The target is methylated-DNA--protein-cysteine methyltransferase from Halalkalibacterium halodurans.

Target sequence: MNLYQDYYFSPIGPMEILASDTHVRHIRFSTTPSHQRPNEQTDHCIRELTDYFAGTLTQFTVSIHMRGTPFQQEVWKALASIPYGDTRTYQQIAALIGRENAYRAVGQAISHNPLALVIPCHRVVGKTGKLTGFAWGVERKKQLLDHEAQSRYVSLRNVFPSSFPSEK

Starting nanobody, numbered sequentially rather than by an antibody scheme: QVQLVETGGGLVQAGGSLRLSCAASGNIRRIVNMGWFRQAPGKQRELVAAITNGGLALYADSVKGRFTISRDNTKGSVYLQMNSLKPEDTAVYYCAAQSLIRYGGLEDYWGRGTQVTVSS

The predicted pose of the binder on its target:
Amino acid sequence: MNLYQDYYFSPIGPMEILASDTHVRHIRFSTTPSHQRPNEQTDHCIRELTDYFAGTLTQFTVSIHMRGTPFQQEVWKALASIPYGDTRTYQQIAALIGRENAYRAVGQAISHNPLALVIPCHRVVGKTGKLTGFAWGVERKKQLLDHEAQSRYVSLRNVFPSSFPSEK
Amino acid sequence: QVQLVETGGGLVQAGGSLRLSCAASGNIRRIVNMGWFRQAPGKQRELVAAITNGGLALYADSVKGRFTISRDNTKGSVYLQMNSLKPEDTAVYYCAAQSLIRYGGLEDYWGRGTQVTVSS
């Protein structure tokens, strides 16, 4: 299988995108970019990440393929149903897949999410709204949730920010 | 790496309509967002409409309800339908695109512009 990779320097840190000829396979936060071998899938993903962080994209459309156990895929599918700007508790995800007593195993599956942002594990929070656990750090999780909460008013400035003065 | 060519400008009476088209060529796969700017004589260039890669359309207050932006991502084309035109809409209209550069940065590209003149 041919593998392609590229990087997106997001406002909350560098992100690595791995893709096949036809699907995005991994999206993760990385500390050190390496070589770039882009393709159509990595370009599409980075276009959407750009719009996500600009506040102008609420649903990803890039083609994805996730390798995992049937249980992991069931959990990741449930995560994918959480709307932009919403959250769910770990218990709510466990209940959604009919495995209320397996919420520890659900937490493990969530932590193995191969596709940051596209599979929105950052939208899963503790019972009291507490930010516990995120594969790429609780600070990034908070920043993503704050970003989604603040994106309710979208304007020309969000799309072409360089055409507007930065002062209020 | 991206070239933009506008067509569809011209002279029209107030209340009339025009449709601007912009064709992109070159590395269109890397285009993210597109828009229309305008510049009237003696004034600064202003952004009047923008459309994202995913099709979200946004407008300046001065043109809301009168102008409609659309795009065809496969052709790399963007369009501006201008209805209920007013003399104050008279300007050179420029097509703009934002294209990906290394590490997800963006670089802006502009066409040469097309004149729109609205007579009273």
């Amino acid at each position: 299988m041919n593998l392609y990779q590229d990087y997106y320097f997001s406002p909350i840190g560098p992100m690595e995108i791995l893709a096949s000829d036809t699907h995005v396979r991994h999206i993760r936060f990385s500390t050190t970019p390496s070589h770039q071998r882009p393709n159509e899938q990595t370009d599409h993903c980075i276009r959407e990440l750009t719009d996500y962080f600009a506040g102008t994209l609420t649903q990803f459309t890039v083609s994805i393929h996730m390798r995992g156990t049937p249980f992991q895929q069931e959990v990741w599918k449930a995560l994918a149903s959480i709307p932009y700007g919403d959250t769910r508790t770990y218990q709510q995800i466990a209940a959604l897949i009919g495995r209320e007593n397996a919420y520890r195993a659900v937490g493990q599956a969530i932590s193995h999410n191969p596709l940051a942002l596209v599979i929105p594990c950052h939208r899963v929070v503790g019972k009291t709204g507490k930010l516990t656990g995120f594969a790429w750090g609780v600070e990034r999780k908070k920043q993503l949730l704050d970003h989604e909460a603040q994106s309710r008013y979208v304007s020309l400035r969000n799309v072409f920010p360089s055409s507007f003065p930065s002062e209020k | 790496q991206v070239q933009l060519v506008e067509t569809g400008g011209g002279l029209v009476q107030a209340g009339g309509s025009l449709r601007l088209s912009c064709a992109a060529s070159g590395n269109i796969r890397r285009i993210v967002n597109m828009g229309w700017f305008r510049q009237a004589p003696g004034k600064q260039r202003e952004l009047v409409a923008a459309i994202t890669n995913g099709g979200l359309a946004l407008y300046a207050d001065s043109v809301k309800g009168r102008f409609t932006i659309s795009r065809d991502n496969t052709k790399g084309s963007v369009y501006l339908q201008m209805n209920s035109l007013k003399p104050e809409d008279t300007a050179v209209y420029y097509c703009a695109a934002q294209s990906l550069i290394r590490y997800g940065g963006l670089e802006d590209y502009w066409g040469r512009g097309t004149q729109v003149t609205v007579s009273s």

Every structure and change in binding described here comes from computation, with nothing measured.

## Variant 1: N53H+G55Y

Problem: In the binder's CDR2, N53 hydrogen-bonds to target R47 and rests against it, while G55 has no lasting contact. What does N53H+G55Y do?

Solution: It gives a poorer predicted binder, so the starting design remains the baseline. H53 keeps both interactions, Y55 finds no steady partner, and binder R29 stops packing against target D43. Neither replacement can be blamed alone.

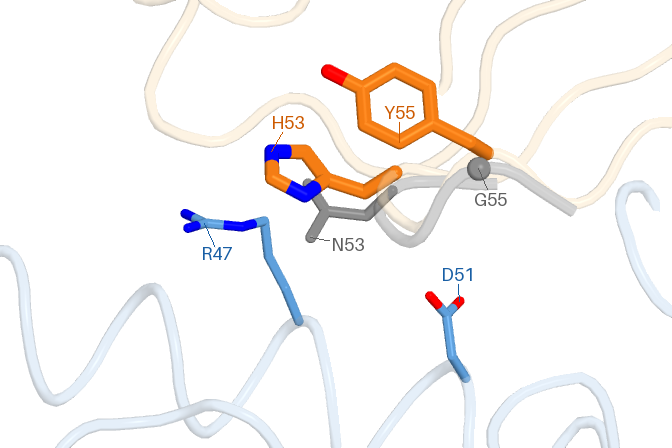
N53H+G55Y near target R47 and D51, with old side chains gray, new ones orange and target residues blue. In every panel, a dashed line is a polar contact in that particular model; the discussion ignores those that don't recur across predictions.

## Variant 2: Q98W+R102T

Problem: In CDR3, Q98 hydrogen-bonds to the backbone of target V159 and touches F160, while binder R102 hydrogen-bonds to target Q36. How does Q98W+R102T fare?

Solution: The variant is a far poorer predicted binder and cannot be placed reliably on the target. Tryptophan may be too bulky here, but its effect is not isolated.

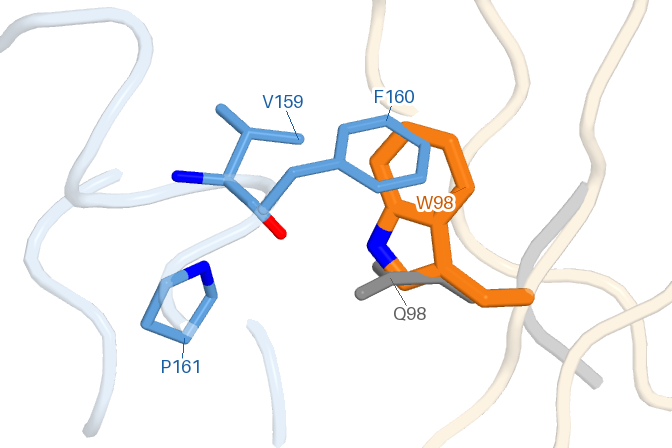
Q98W laid onto the earlier design's pose, with target V159, F160 and P161.

## Variant 3: V32A+N53H

Problem: V32 in CDR1 and N53 in CDR2 both lean on target R47, and N53 adds a hydrogen bond. What follows from V32A+N53H?

Solution: A better predicted binder results, and both replacements enter the baseline. Both positions still touch R47, without the hydrogen bond. Binder N33 gains contact with target F160 and a hydrogen bond to the V159 backbone, a bond that binder Q98 loses. Binder T52 and L106 let go of target T56 and T50, respectively. The smaller alanine may leave room for histidine, though neither replacement is tested alone.

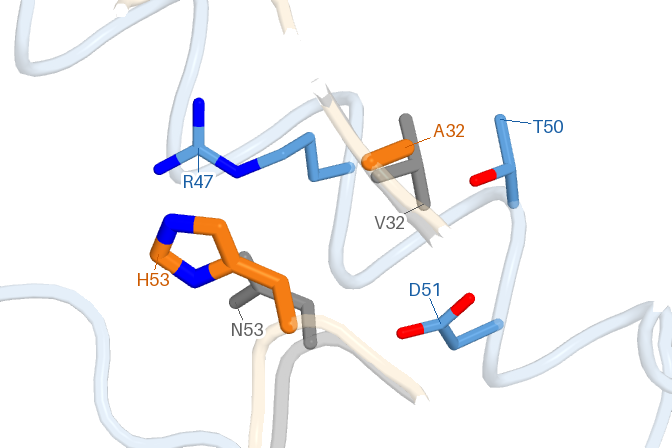
V32A+N53H beside target R47, T50 and D51.

## Variant 4: R30I

Problem: R30 in CDR1 lies against target D43 and forms a salt bridge with it. What happens with R30I?

Solution: This is a much poorer predicted binder, with no dependable placement. Isoleucine cannot pair with a carboxylate, which suggests that the salt bridge is an important anchor.

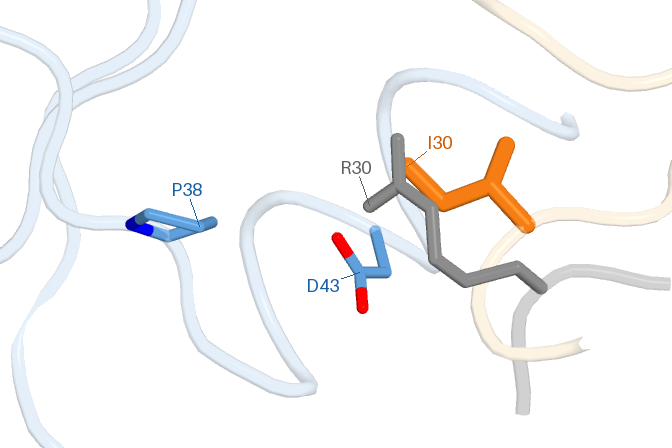
R30I with target P38 and D43.

## Variant 5: A32E

Problem: The binder's A32 touches the positively charged target R47. How does A32E compare with the baseline?

Solution: It is a far poorer predicted binder, and its position on the target is uncertain. Glutamate could in principle pair with arginine, but it may be too long for this spot or be repelled by nearby target D51.

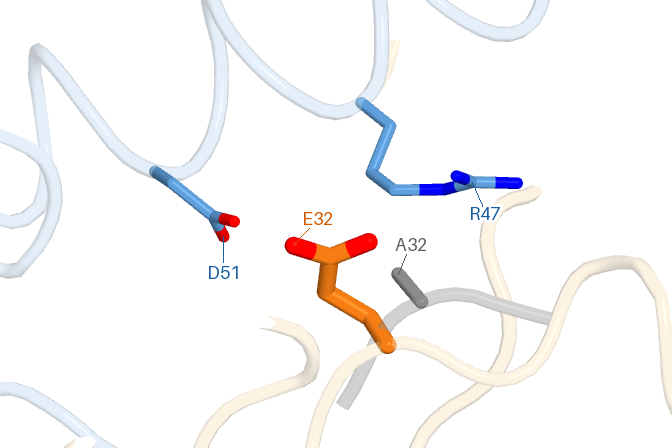
A32E with target R47 and D51.

## Variant 6: L100N

Problem: L100 in CDR3 nestles against I46 and R47 on a target helix. What is the effect of L100N?

Solution: The nanobody becomes a much poorer predicted binder, lacking a clear bound arrangement. Asparagine is shorter and polar, so it probably cannot supply leucine's hydrophobic contact with the helix.

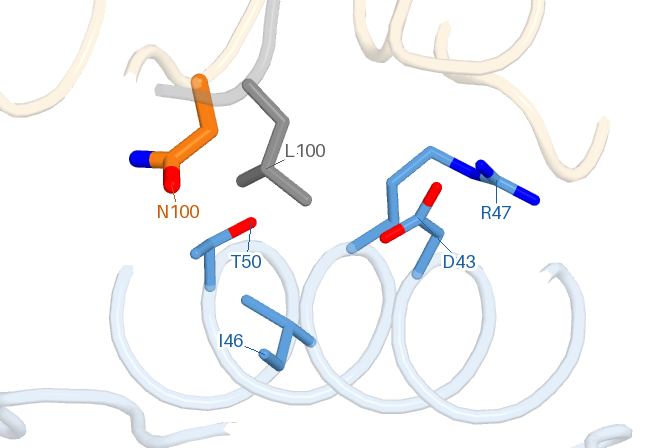
L100N laid onto the earlier design's pose, with target D43, I46, R47 and T50.

## Variant 7: R30G+H53D

Problem: Binder R30 pairs with target D43, and binder H53 rests on target R47. Where does R30G+H53D lead?

Solution: It leads to a far poorer predicted binder, with no trustworthy model of the complex. Losing the salt bridge may be enough, as R30I suggests, so the effect of aspartate at position 53 remains unknown.

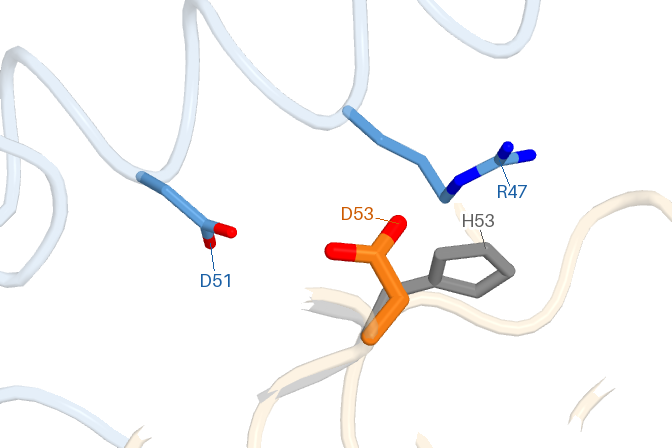
H53D laid onto the earlier design's pose, with target R47 and D51.

## Variant 8: Y103S

Problem: Y103 in CDR3 contacts target Y7, F9 and Q36, and its backbone hydrogen-bonds to that of F9. What does Y103S change?

Solution: The result is a much poorer predicted binder. S103 only grazes F9, and binder N33 loses target F160. New contacts from binder R30, L58 and W110 to target D6, V159 and P165, respectively, do not compensate. The tyrosine ring probably both covers the aromatic patch and holds the loop in place for backbone pairing.

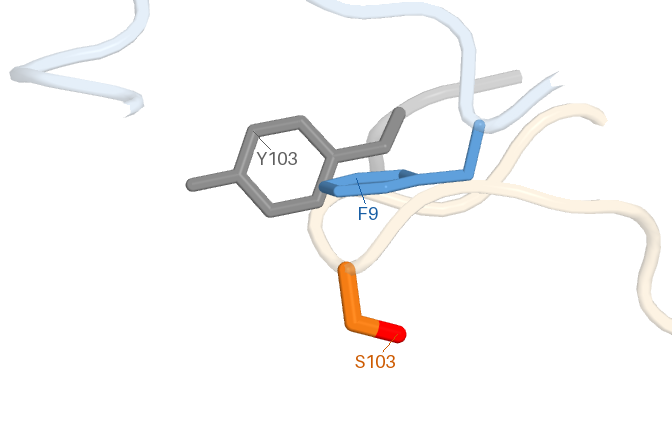
Y103S near target F9, with the old binder laid onto the new pose.

## Variant 9: I31T+D108K

Problem: I31 in CDR1 brushes target R47, and D108 in CDR3 hydrogen-bonds to target S162. How does I31T+D108K turn out?

Solution: The pair makes a far poorer predicted binder. T31 still brushes R47, while K108 trades the hydrogen bond for contact with target F160. Binder L58 gains target V159, but binder R29 loses target N39 and E40, and binder F37 loses target S163. The charge reversal is a plausible cause, though I31T could also unsettle CDR1.

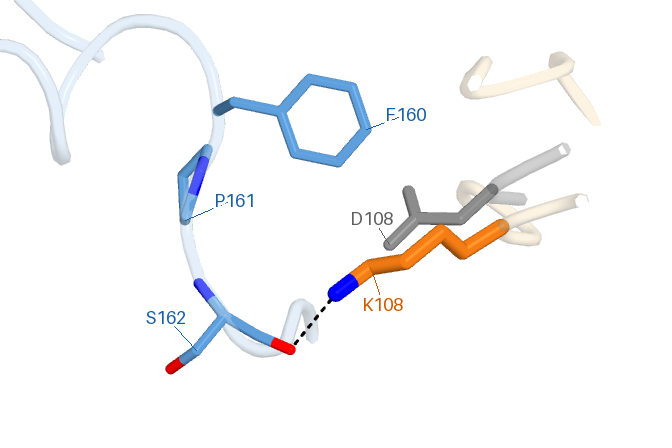
D108K with target F160, P161 and S162.

## Variant 10: R29P+L56P

Problem: R29 in CDR1 touches target N39 and E40, forms a salt bridge with D43 and makes a backbone hydrogen bond to R47. L56 in CDR2 meets target T56. What comes of R29P+L56P?

Solution: A much poorer predicted binder emerges, with no convincing placement. Proline lacks arginine's charge, restricts the backbone and has no amide hydrogen to donate, so either loop could be disrupted.

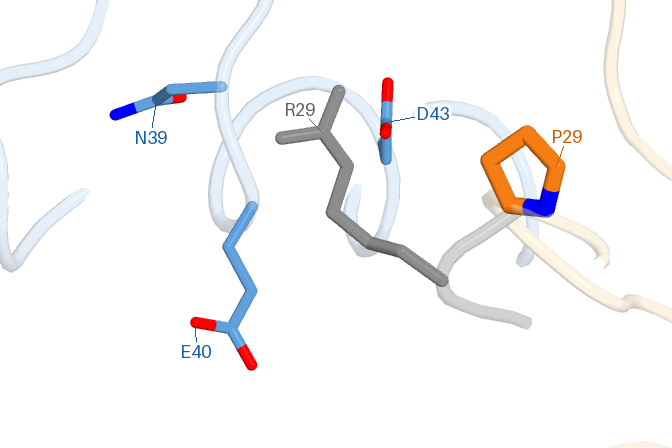
R29P laid onto the earlier design's pose, with target N39, E40 and D43.

## Variant 11: G35Y

Problem: G35, at the end of CDR1, makes only faint contact with target F160. What does G35Y bring?

Solution: The variant is a far poorer predicted binder. Y35 touches target V159 and P161 and hydrogen-bonds to the V159 backbone. Binder F37 and R45 gain target F164, and binder Q98 gains target P161. However, binder N33 stops packing against target V159 and F160, and F37 loses target S163. The large ring may make its contacts by displacing a more favorable arrangement.

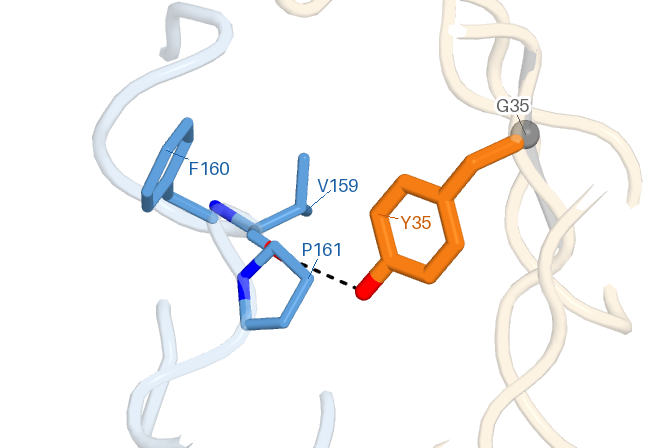
G35Y with target V159, F160 and P161.

## Variant 12: L100P+R102I

Problem: In the baseline's CDR3, L100 sits against target I46 and R47, while R102 now just skims target Q36. How does L100P+R102I perform?

Solution: It is a much poorer predicted binder whose docking is unresolved. As with L100N, losing leucine may weaken the helix contact, although backbone strain or R102I could contribute.

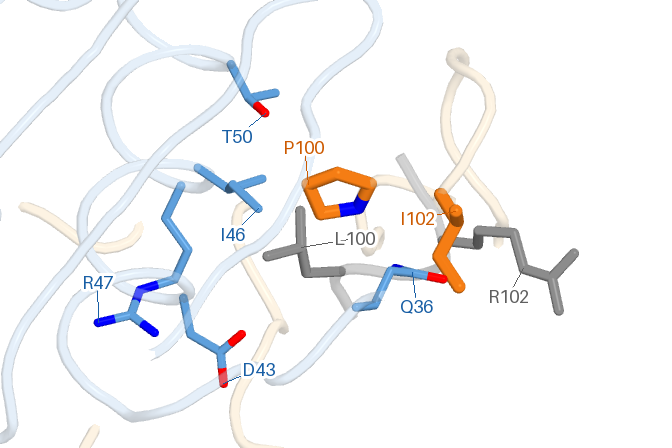
L100P+R102I with target Q36, D43, I46, R47 and T50.

## Variant 13: G54N

Problem: G54 in CDR2 has no consistent contact with the target. What happens with G54N?

Solution: This replacement yields a better predicted binder and joins the baseline. N54 hydrogen-bonds to target E48, while binder R29 loses its contact with target N39. The gain probably comes from the amide reaching a carboxylate that glycine cannot.

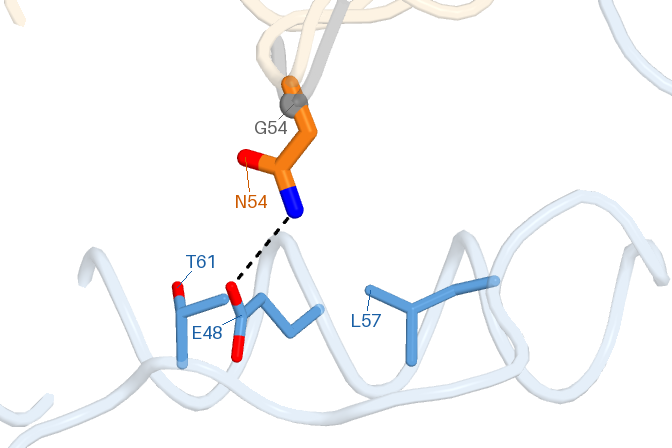
G54N with target E48, L57 and T61.

## Variant 14: R102S

Problem: In this baseline, binder R102 hydrogen-bonds to target Q36. What is the effect of R102S?

Solution: The variant is about as good a predicted binder as the baseline, which keeps R102. S102 hardly reaches Q36, but binder Y103 gains a hydrogen bond to it, perhaps compensating. Framework F37 and L47 lose target S163 and F164, respectively. Arginine appears dispensable here, which points toward Q98W and L100P in the earlier pairs without proving them responsible.

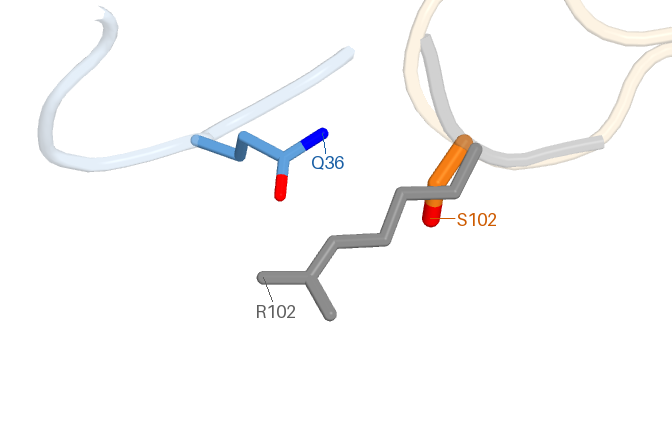
R102S beside target Q36.

## Variant 15: G105E

Problem: G105 in CDR3 has no lasting partner on the target. How does G105E fare?

Solution: It produces a better predicted binder and is carried forward. E105 has no steady target contact either, so the contacts do not explain the improvement.

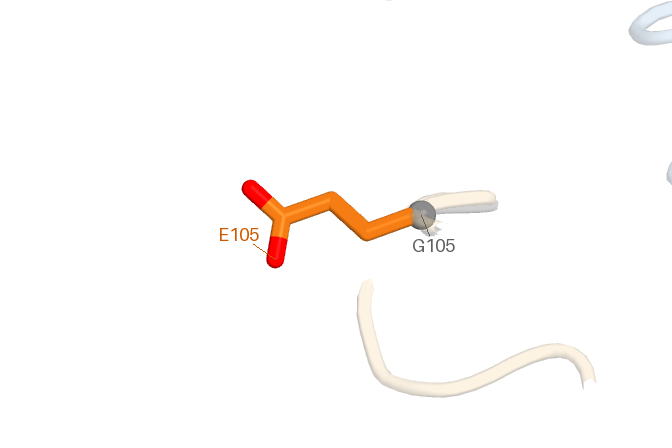
G105E, with no target residue close enough to be drawn.

## What the target favors

The best design carries V32A+N53H+G54N+G105E. It is a far better predicted binder than the start, with a confidently modelled interface.

Final sequence: QVQLVETGGGLVQAGGSLRLSCAASGNIRRIANMGWFRQAPGKQRELVAAITHNGLALYADSVKGRFTISRDNTKGSVYLQMNSLKPEDTAVYYCAAQSLIRYGELEDYWGRGTQVTVSS

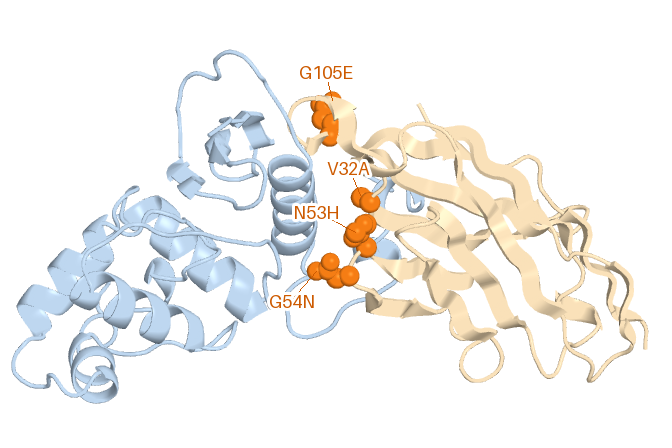
The whole final complex, with the target pale blue, the binder pale orange and side chains that differ from the start as orange spheres.

Along the target helix bearing D43, I46, R47 and E48, the predictions favor a binder with arginine at 30, and probably 29, for salt bridges, hydrophobic leucine at 100, and hydrogen-bonding asparagine at 54. Small A32 and H53 are favored as a pair. Against target Y7 and F9, they favor an aromatic residue at binder position 103.

The target's hydrophobic stretch around V159 and F160 is covered by binder N33, F37, L47, A50, L58, A96 and Q98, most of them never varied, with D108 bonding to target S162. Binder position 102 tolerates serine, and glutamate is favored at 105 for unclear reasons.

The predictions argue against removing the charge at 30, the hydrophobic side chain at 100 or the ring at 103, and against glutamate at 32 or tyrosine at 35. Loop prolines, Q98W and D108K also look risky, though each is seen only alongside another replacement.